The target is an antibiotic biosynthesis monooxygenase from Flavobacteriia.

Target sequence: MITRIVKLYFHPDKVQDFLDCFEDVKHKVNQFEGCRGMKLMRSETEVGLFFTYSQWDSESALENYRNSDTFKGLWSKIKPFFKEKSGAWTVADYYNGFNS

Starting antibody Fv, numbered sequentially along each chain: VH: EVKLEESGGGLVQPGGSMKLSCATSGFTFKKYEMDWVRQSPEKGLEWVAEIYSKERFRATYYAESVKGRFTISRDDSKRRVYLQMNTLRAEDTGIYYCTGSRQDIGGLEYWGQGTLVTVSA VL: DVVMTQTPLSLPVSLGNQASISCRSSQSLLAVDGNNLLHWYLQKPGQSPKLLIYKGSKRFSGVPDRFSGSGSGTDFTLKISRVEAEDLGVYFCSQSLQFPITFGSGTKLEIK

Here is the predicted structure of the unmutated complex.
Amino acid sequence: MITRIVKLYFHPDKVQDFLDCFEDVKHKVNQFEGCRGMKLMRSETEVGLFFTYSQWDSESALENYRNSDTFKGLWSKIKPFFKEKSGAWTVADYYNGFNS
Amino acid sequence: EVKLEESGGGLVQPGGSMKLSCATSGFTFKKYEMDWVRQSPEKGLEWVAEIYSKERFRATYYAESVKGRFTISRDDSKRRVYLQMNTLRAEDTGIYYCTGSRQDIGGLEYWGQGTLVTVSA
Amino acid sequence: DVVMTQTPLSLPVSLGNQASISCRSSQSLLAVDGNNLLHWYLQKPGQSPKLLIYKGSKRFSGVPDRFSGSGSGTDFTLKISRVEAEDLGVYFCSQSLQFPITFGSGTKLEIK
């Protein structure tokens, strides 16, 4: 299992456009084969700053999503909205102190 | 040792096409964003295109002056980056550098020696 | 697009003296993570550019400590404490905060 974190930083006047795009695809991403879930987080203080946190069965599952029409369609629509270049990291737990 | 070597440049007429290639070695290519930057006496250094690493979905970005005419691509297994240039114009003349960056540095870390592209009637 | 303005365009200097090059951006280069995405390059005669300073003030691997970068936001400075003959060439600043990546017009450092 792998964890994927993506930083998205949009111009303030493009935030609603992003959220509309996200609403169209969020369930498709959650239900994508090999996805264990995805959540969108937004900064409480910095308008336009968002992160996605997602978990995938494997690097192959994430790669299949990257090559999908779902991802390509979303990314092509949102990349004009960026105020700063996006960031992305694939990580694994070193320690997990969260209770279920 | 880090090495980037551009090839495929030369003389071409306006409206023509050309494909540049960049062979790389000596660094973890799959972790790098790869760029083409060109240099001319009239415009100095001008960024042309970037392709993101696999980790950043191999997203592509283009300068407005080349959008729709140029296509950047990469082959991670061969550690190569390419620039397909179509509908070439006189203002595309310059030395084309292959270069690259990482998220933790941000700047263009390694540069090749460049390949000259001349677009002339 | 972020416009990068360098001054001076030509900087004659005696060997051993300090050199100082200015770079201004049309927008703040301070990213949300607190880094200034401003970088300095040297292009020696007949060579391609090489990275000197990244993120405003950090020296790239192998760059001598006589090179230093400072500044934040829109105003940045590259200093060379004791200019050597190998430092001659054209210095460029660049920003990588937004696409398109943009460069200054260059500052030619030359012997006086």

All structures and shifts in binding described here are computed predictions, and none has been checked by experiment.

The first mutant, heavy-chain A59V in CDR-H2, scores above the starting design. Alanine only grazes target W75, whereas valine rests against both F71 and W75, so its branched side chain probably fills this aromatic patch better. Nearby, heavy-chain F57 gains contact with target Y65, and heavy-chain R58 comes close to target R66. This becomes the parent sequence.

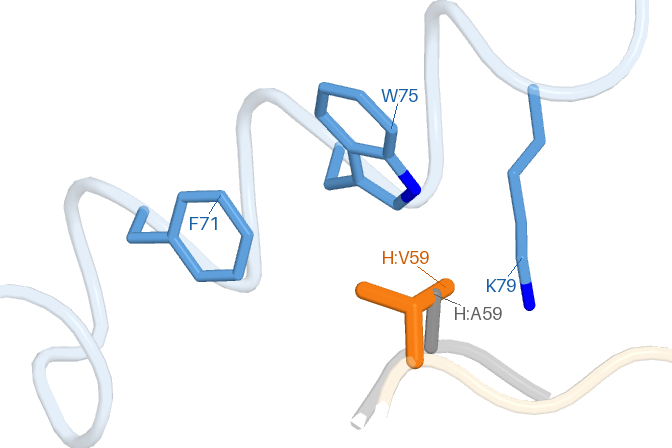
Heavy-chain A59V, with the old side chain in gray, the new one in orange, and target F71, W75 and K79 in blue. Only one of the repeated predictions is pictured each time, with dashes for its possible hydrogen bonds; the discussion ignores those that don't recur across predictions.

Light-chain A31K in CDR-L1, together with light-chain Q98E in CDR-L3, is expected to hurt badly. In the parent, A31 brushes target E84 and Q98 hydrogen-bonds to the backbone of target K83. The mutant cannot be placed reliably on the target, so neither replacement can be singled out.

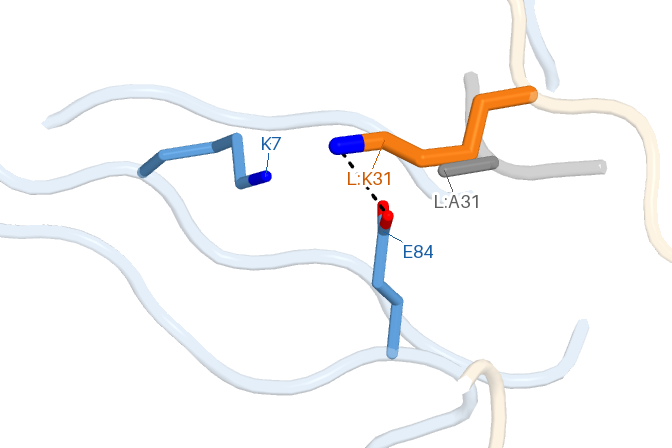
Light-chain A31K beside target K7 and E84.

Pairing heavy-chain V59A with light-chain Q98P gives a mutant that scores far below the parent sequence. Alanine gives up valine's bulk against target F71 and W75, and proline cannot donate glutamine's hydrogen bond. Either could matter, but the modelled complex is too uncertain to say.

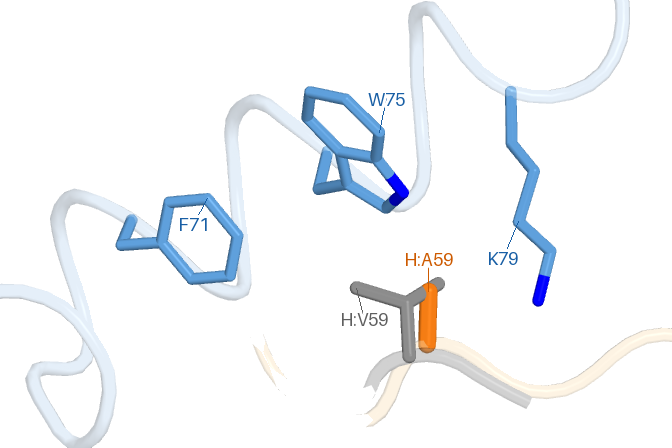
Heavy-chain V59A with target F71, W75 and K79.

Light-chain F99Y, in CDR-L3, is expected to hurt. Both rings lie against target K85, and the contacts do not explain the cost of the added hydroxyl.

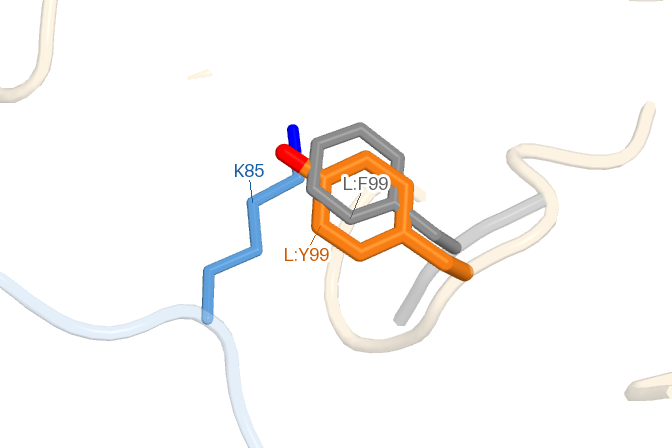
Light-chain F99Y next to target K85.

In CDR-H2, heavy-chain F57Y scores below the parent sequence. Phenylalanine sits among target R4, L62, Y65, R66 and F71, while tyrosine keeps only L62 and R66. The hydroxyl may force the ring out of a close fit.

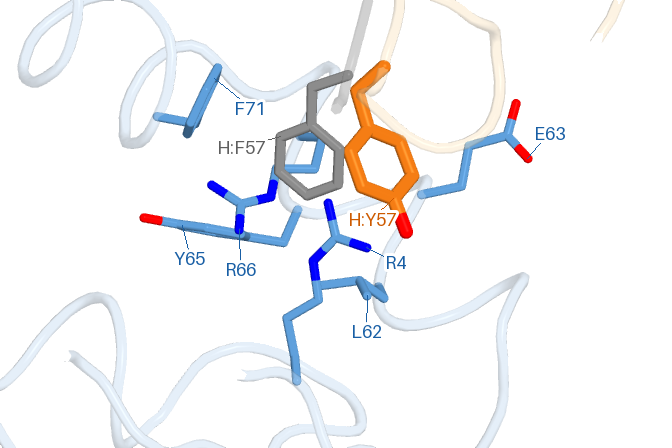
Heavy-chain F57Y among target R4, L62, Y65, R66 and F71.

One position along, heavy-chain R58Y is expected to help. This arginine pairs with target E63 in the starting design, but in the parent it lies close to the positive charge of target R66. Tyrosine packs against R66, plausibly trading repulsion for a useful contact, and heavy-chain E55 also settles against target W89. The replacement is kept.

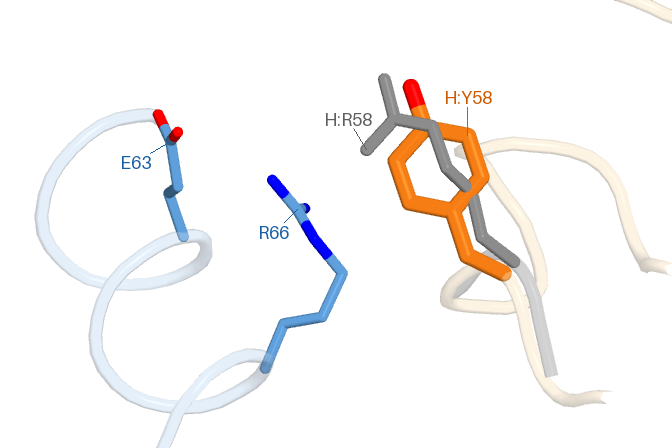
Heavy-chain R58Y with target E63 and R66.

The heavy-chain double mutant R56P and V59I scores far below the parent sequence. R56 hydrogen-bonds to the backbone of target S86 and lies against A88, whereas proline hardly reaches the target. Isoleucine keeps target F71 and W75 and adds K79. Heavy-chain E33 gains a salt bridge to target K85, but heavy-chain Y61 and Q103 lose hydrogen bonds and E55 leaves target W89. Proline is the likelier cause, though it is not tested alone.

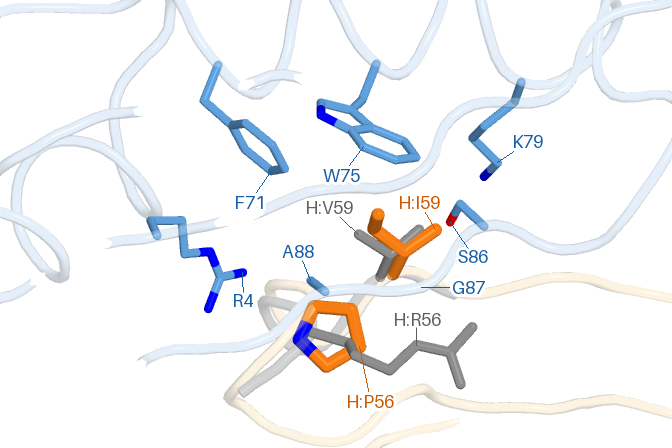
Heavy-chain R56P and V59I with target F71, W75, K79, S86 and A88.

Heavy-chain F57E is expected to hurt severely. Glutamate forms a salt bridge with target R4 and still touches R66 and F71, but loses L62 and Y65. Heavy-chain K54 swaps its packing against target R66 for a backbone hydrogen bond. The new charge pair apparently does not make up for the missing ring.

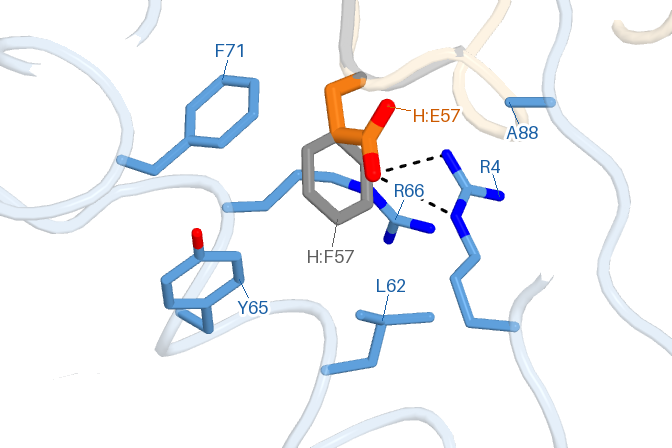
Heavy-chain F57E surrounded by target R4, L62, Y65, R66 and F71.

Light-chain F99H scores about level with the parent sequence and is not adopted. Histidine lies against target K85 as phenylalanine does, suggesting that a smaller, more polar ring suffices. Heavy-chain K54 loses its packing with target R66 at no evident cost.

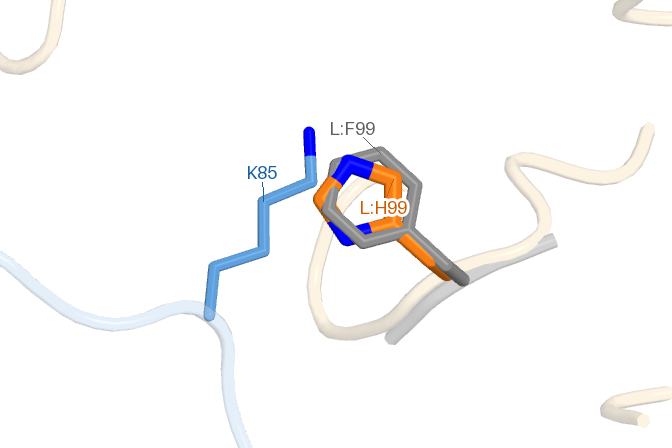
Light-chain F99H beside target K85.

With heavy-chain F57K, the design scores far below the parent sequence. No dependable binding arrangement emerges, but a reasonable inference is that lysine both forfeits the ring's packing and brings positive charge toward target R4 and R66.

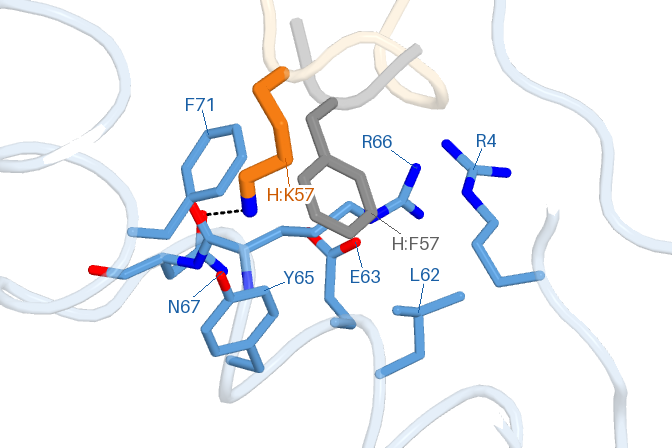
Heavy-chain F57K with target R4, E63, R66 and F71.

Heavy-chain F57D combined with light-chain F99H scores above the parent sequence, and both are carried forward. Aspartate forms salt bridges with target R4 and R66 while still touching F71, and histidine stays against target K85. Heavy-chain K54 again trades packing for a backbone hydrogen bond to target R66, and heavy-chain Y61 loses its bond to target W75. Since F99H alone is neutral, the gain probably comes from F57D. Charge alone cannot explain it: the shorter aspartate engages both arginines, whereas glutamate pairs only with R4.

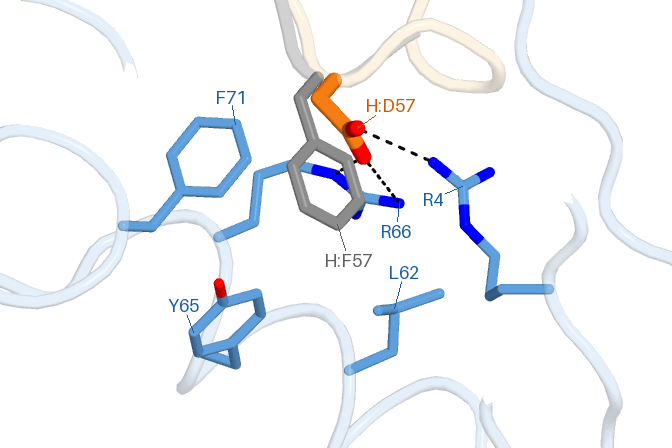
Heavy-chain F57D among target R4, L62, Y65, R66 and F71.

Heavy-chain Q103Y in CDR-H3, made alongside light-chain A31H, is expected to hurt greatly. Tyrosine keeps target W89, adds G87 and hydrogen-bonds to K7, but drops glutamine's bond to the A88 backbone. Histidine bonds to target K7 and E84, while light-chain V32 loses target L49. The added bonds give no net benefit, and the contacts do not reveal which replacement is responsible.

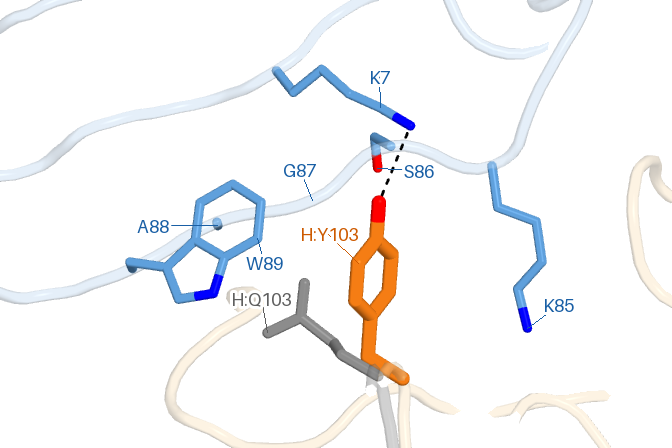
Heavy-chain Q103Y with target K7, G87, A88 and W89.

Light-chain I101D, in CDR-L3, is expected to help and joins the parent sequence. Isoleucine scarcely meets target K85, whereas aspartate forms a salt bridge with it. Heavy-chain E50 loses its own bridge to that lysine, so the gain suggests that position 101 is the better place for the countercharge.

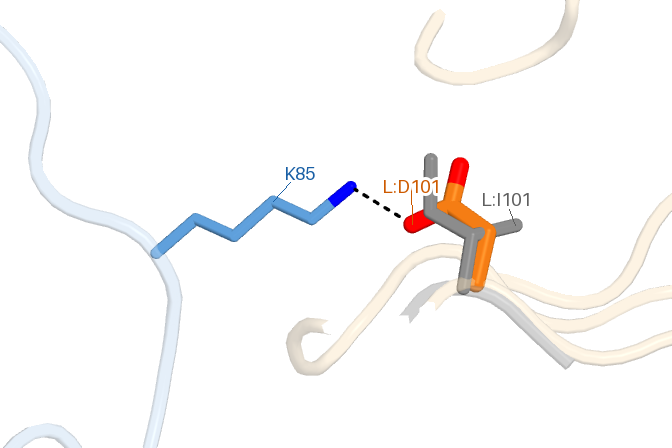
Light-chain I101D next to target K85.

The mutant carrying heavy-chain Q103W and light-chain L97Y scores much like the parent sequence, which stays as it is. Tryptophan covers target S86, G87 and W89 without bonding to A88, and heavy-chain R56 shifts its hydrogen bond from the target backbone at S86 to A88. In CDR-L3, tyrosine preserves leucine's backbone bond to target K85, adding contact with K83 and a bond to E84, while light-chain V32 loses its packing against target E84. Gains and losses may cancel.

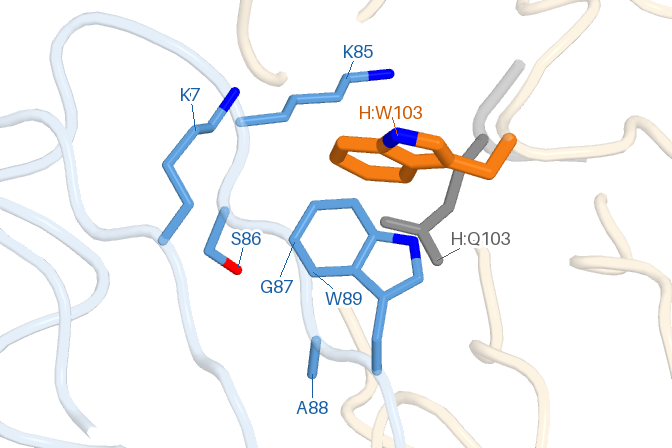
Heavy-chain Q103W alongside target S86, G87, A88 and W89.

Light-chain V32Y, in CDR-L1, is expected to make little difference and is left out. Tyrosine exchanges target E46 for K7 and L49, retaining Y9, E84 and the backbone hydrogen bond to E84. Those shared contacts may matter more than side-chain size.

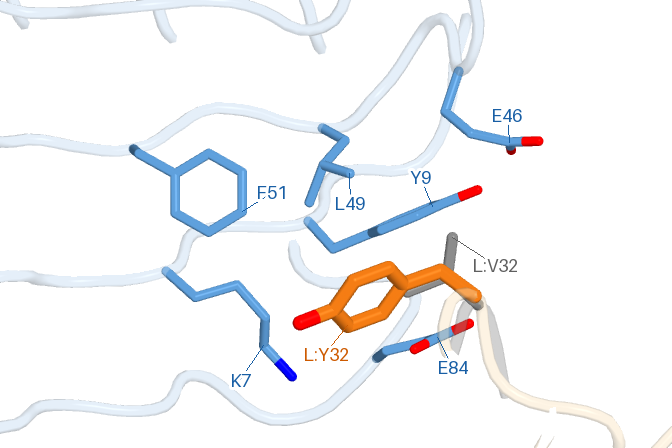
Light-chain V32Y with target K7, Y9, E46, L49 and E84.

Back in CDR-H2, heavy-chain Y52W scores below the parent sequence. Tyrosine only skims target K85 and S86. Tryptophan packs against S86, and heavy-chain K54 no longer sits near the charge of target R66. Both changes look favorable, so the contacts leave this result unexplained.

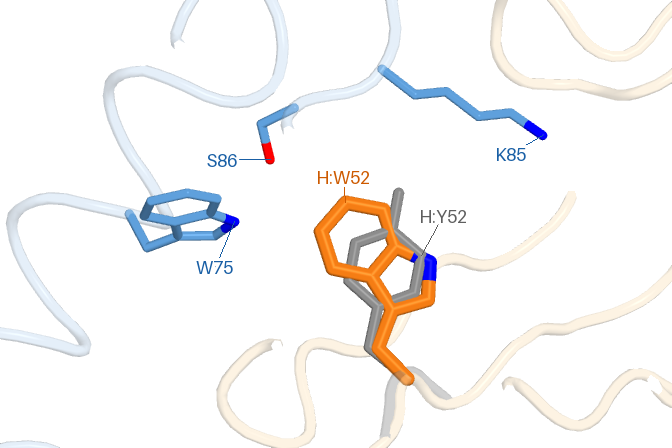
Heavy-chain Y52W near target W75, K85 and S86.

Heavy-chain R56N scores on a par with the parent sequence and is not kept. Asparagine bonds to the target backbone at A88 instead of S86, and heavy-chain Q103 loses its own bond to A88. Position 56 seems to tolerate another hydrogen-bond donor.

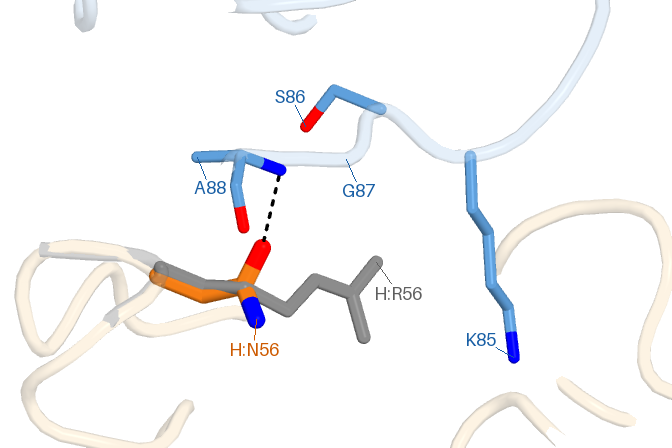
Heavy-chain R56N beside target S86, G87 and A88.

Heavy-chain E33D in CDR-H1, together with light-chain A31S, is expected to help, and both are kept. Neither acid at heavy-chain 33 makes a lasting target contact, and serine, like alanine, only brushes target E84. The new interaction is a salt bridge from the unchanged light-chain D33 to target K7. The benefit therefore looks indirect and cannot be assigned to either replacement.

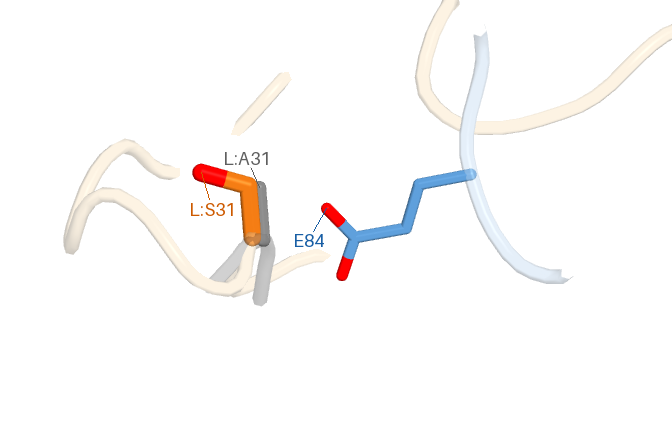
Light-chain A31S near target E84.

This last mutant is the best design overall and scores far above the start, with a confidently predicted interface. It carries heavy-chain E33D, F57D, R58Y and A59V, and light-chain A31S, F99H and I101D.

Final sequence: VH: EVKLEESGGGLVQPGGSMKLSCATSGFTFKKYDMDWVRQSPEKGLEWVAEIYSKERDYVTYYAESVKGRFTISRDDSKRRVYLQMNTLRAEDTGIYYCTGSRQDIGGLEYWGQGTLVTVSA VL: DVVMTQTPLSLPVSLGNQASISCRSSQSLLSVDGNNLLHWYLQKPGQSPKLLIYKGSKRFSGVPDRFSGSGSGTDFTLKISRVEAEDLGVYFCSQSLQHPDTFGSGTKLEIK

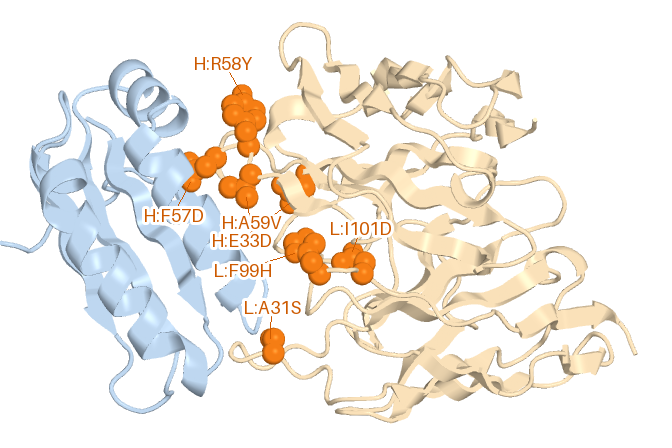
The final complex, with the target in pale blue, the antibody in pale orange, and side chains that differ from the start as orange spheres.

Against this target, the predictions favor well-placed acids facing its basic residues: aspartate at heavy-chain 57 for R4 and R66, at light-chain 101 for K85, and at light-chain 33 for K7. They also favor valine over alanine at heavy-chain 59, beside target W75, and an uncharged tyrosine over arginine at heavy-chain 58. The modelled interface further rests on hydrogen bonds to the target backbone from heavy-chain E55, R56 and Q103 and light-chain L97 and Q98, with light-chain V32 against target Y9 and E84. Light-chain 32 also accepts tyrosine, heavy-chain 56 accepts asparagine, and light-chain 99 takes phenylalanine or histidine.

The predictions disfavor lysine, glutamate or tyrosine at heavy-chain 57, tryptophan at heavy-chain 52 and tyrosine at light-chain 99. Proline at heavy-chain 56, tyrosine at heavy-chain 103, bulky residues at light-chain 31 and replacements of light-chain Q98 also look risky, although that evidence comes only from double mutants.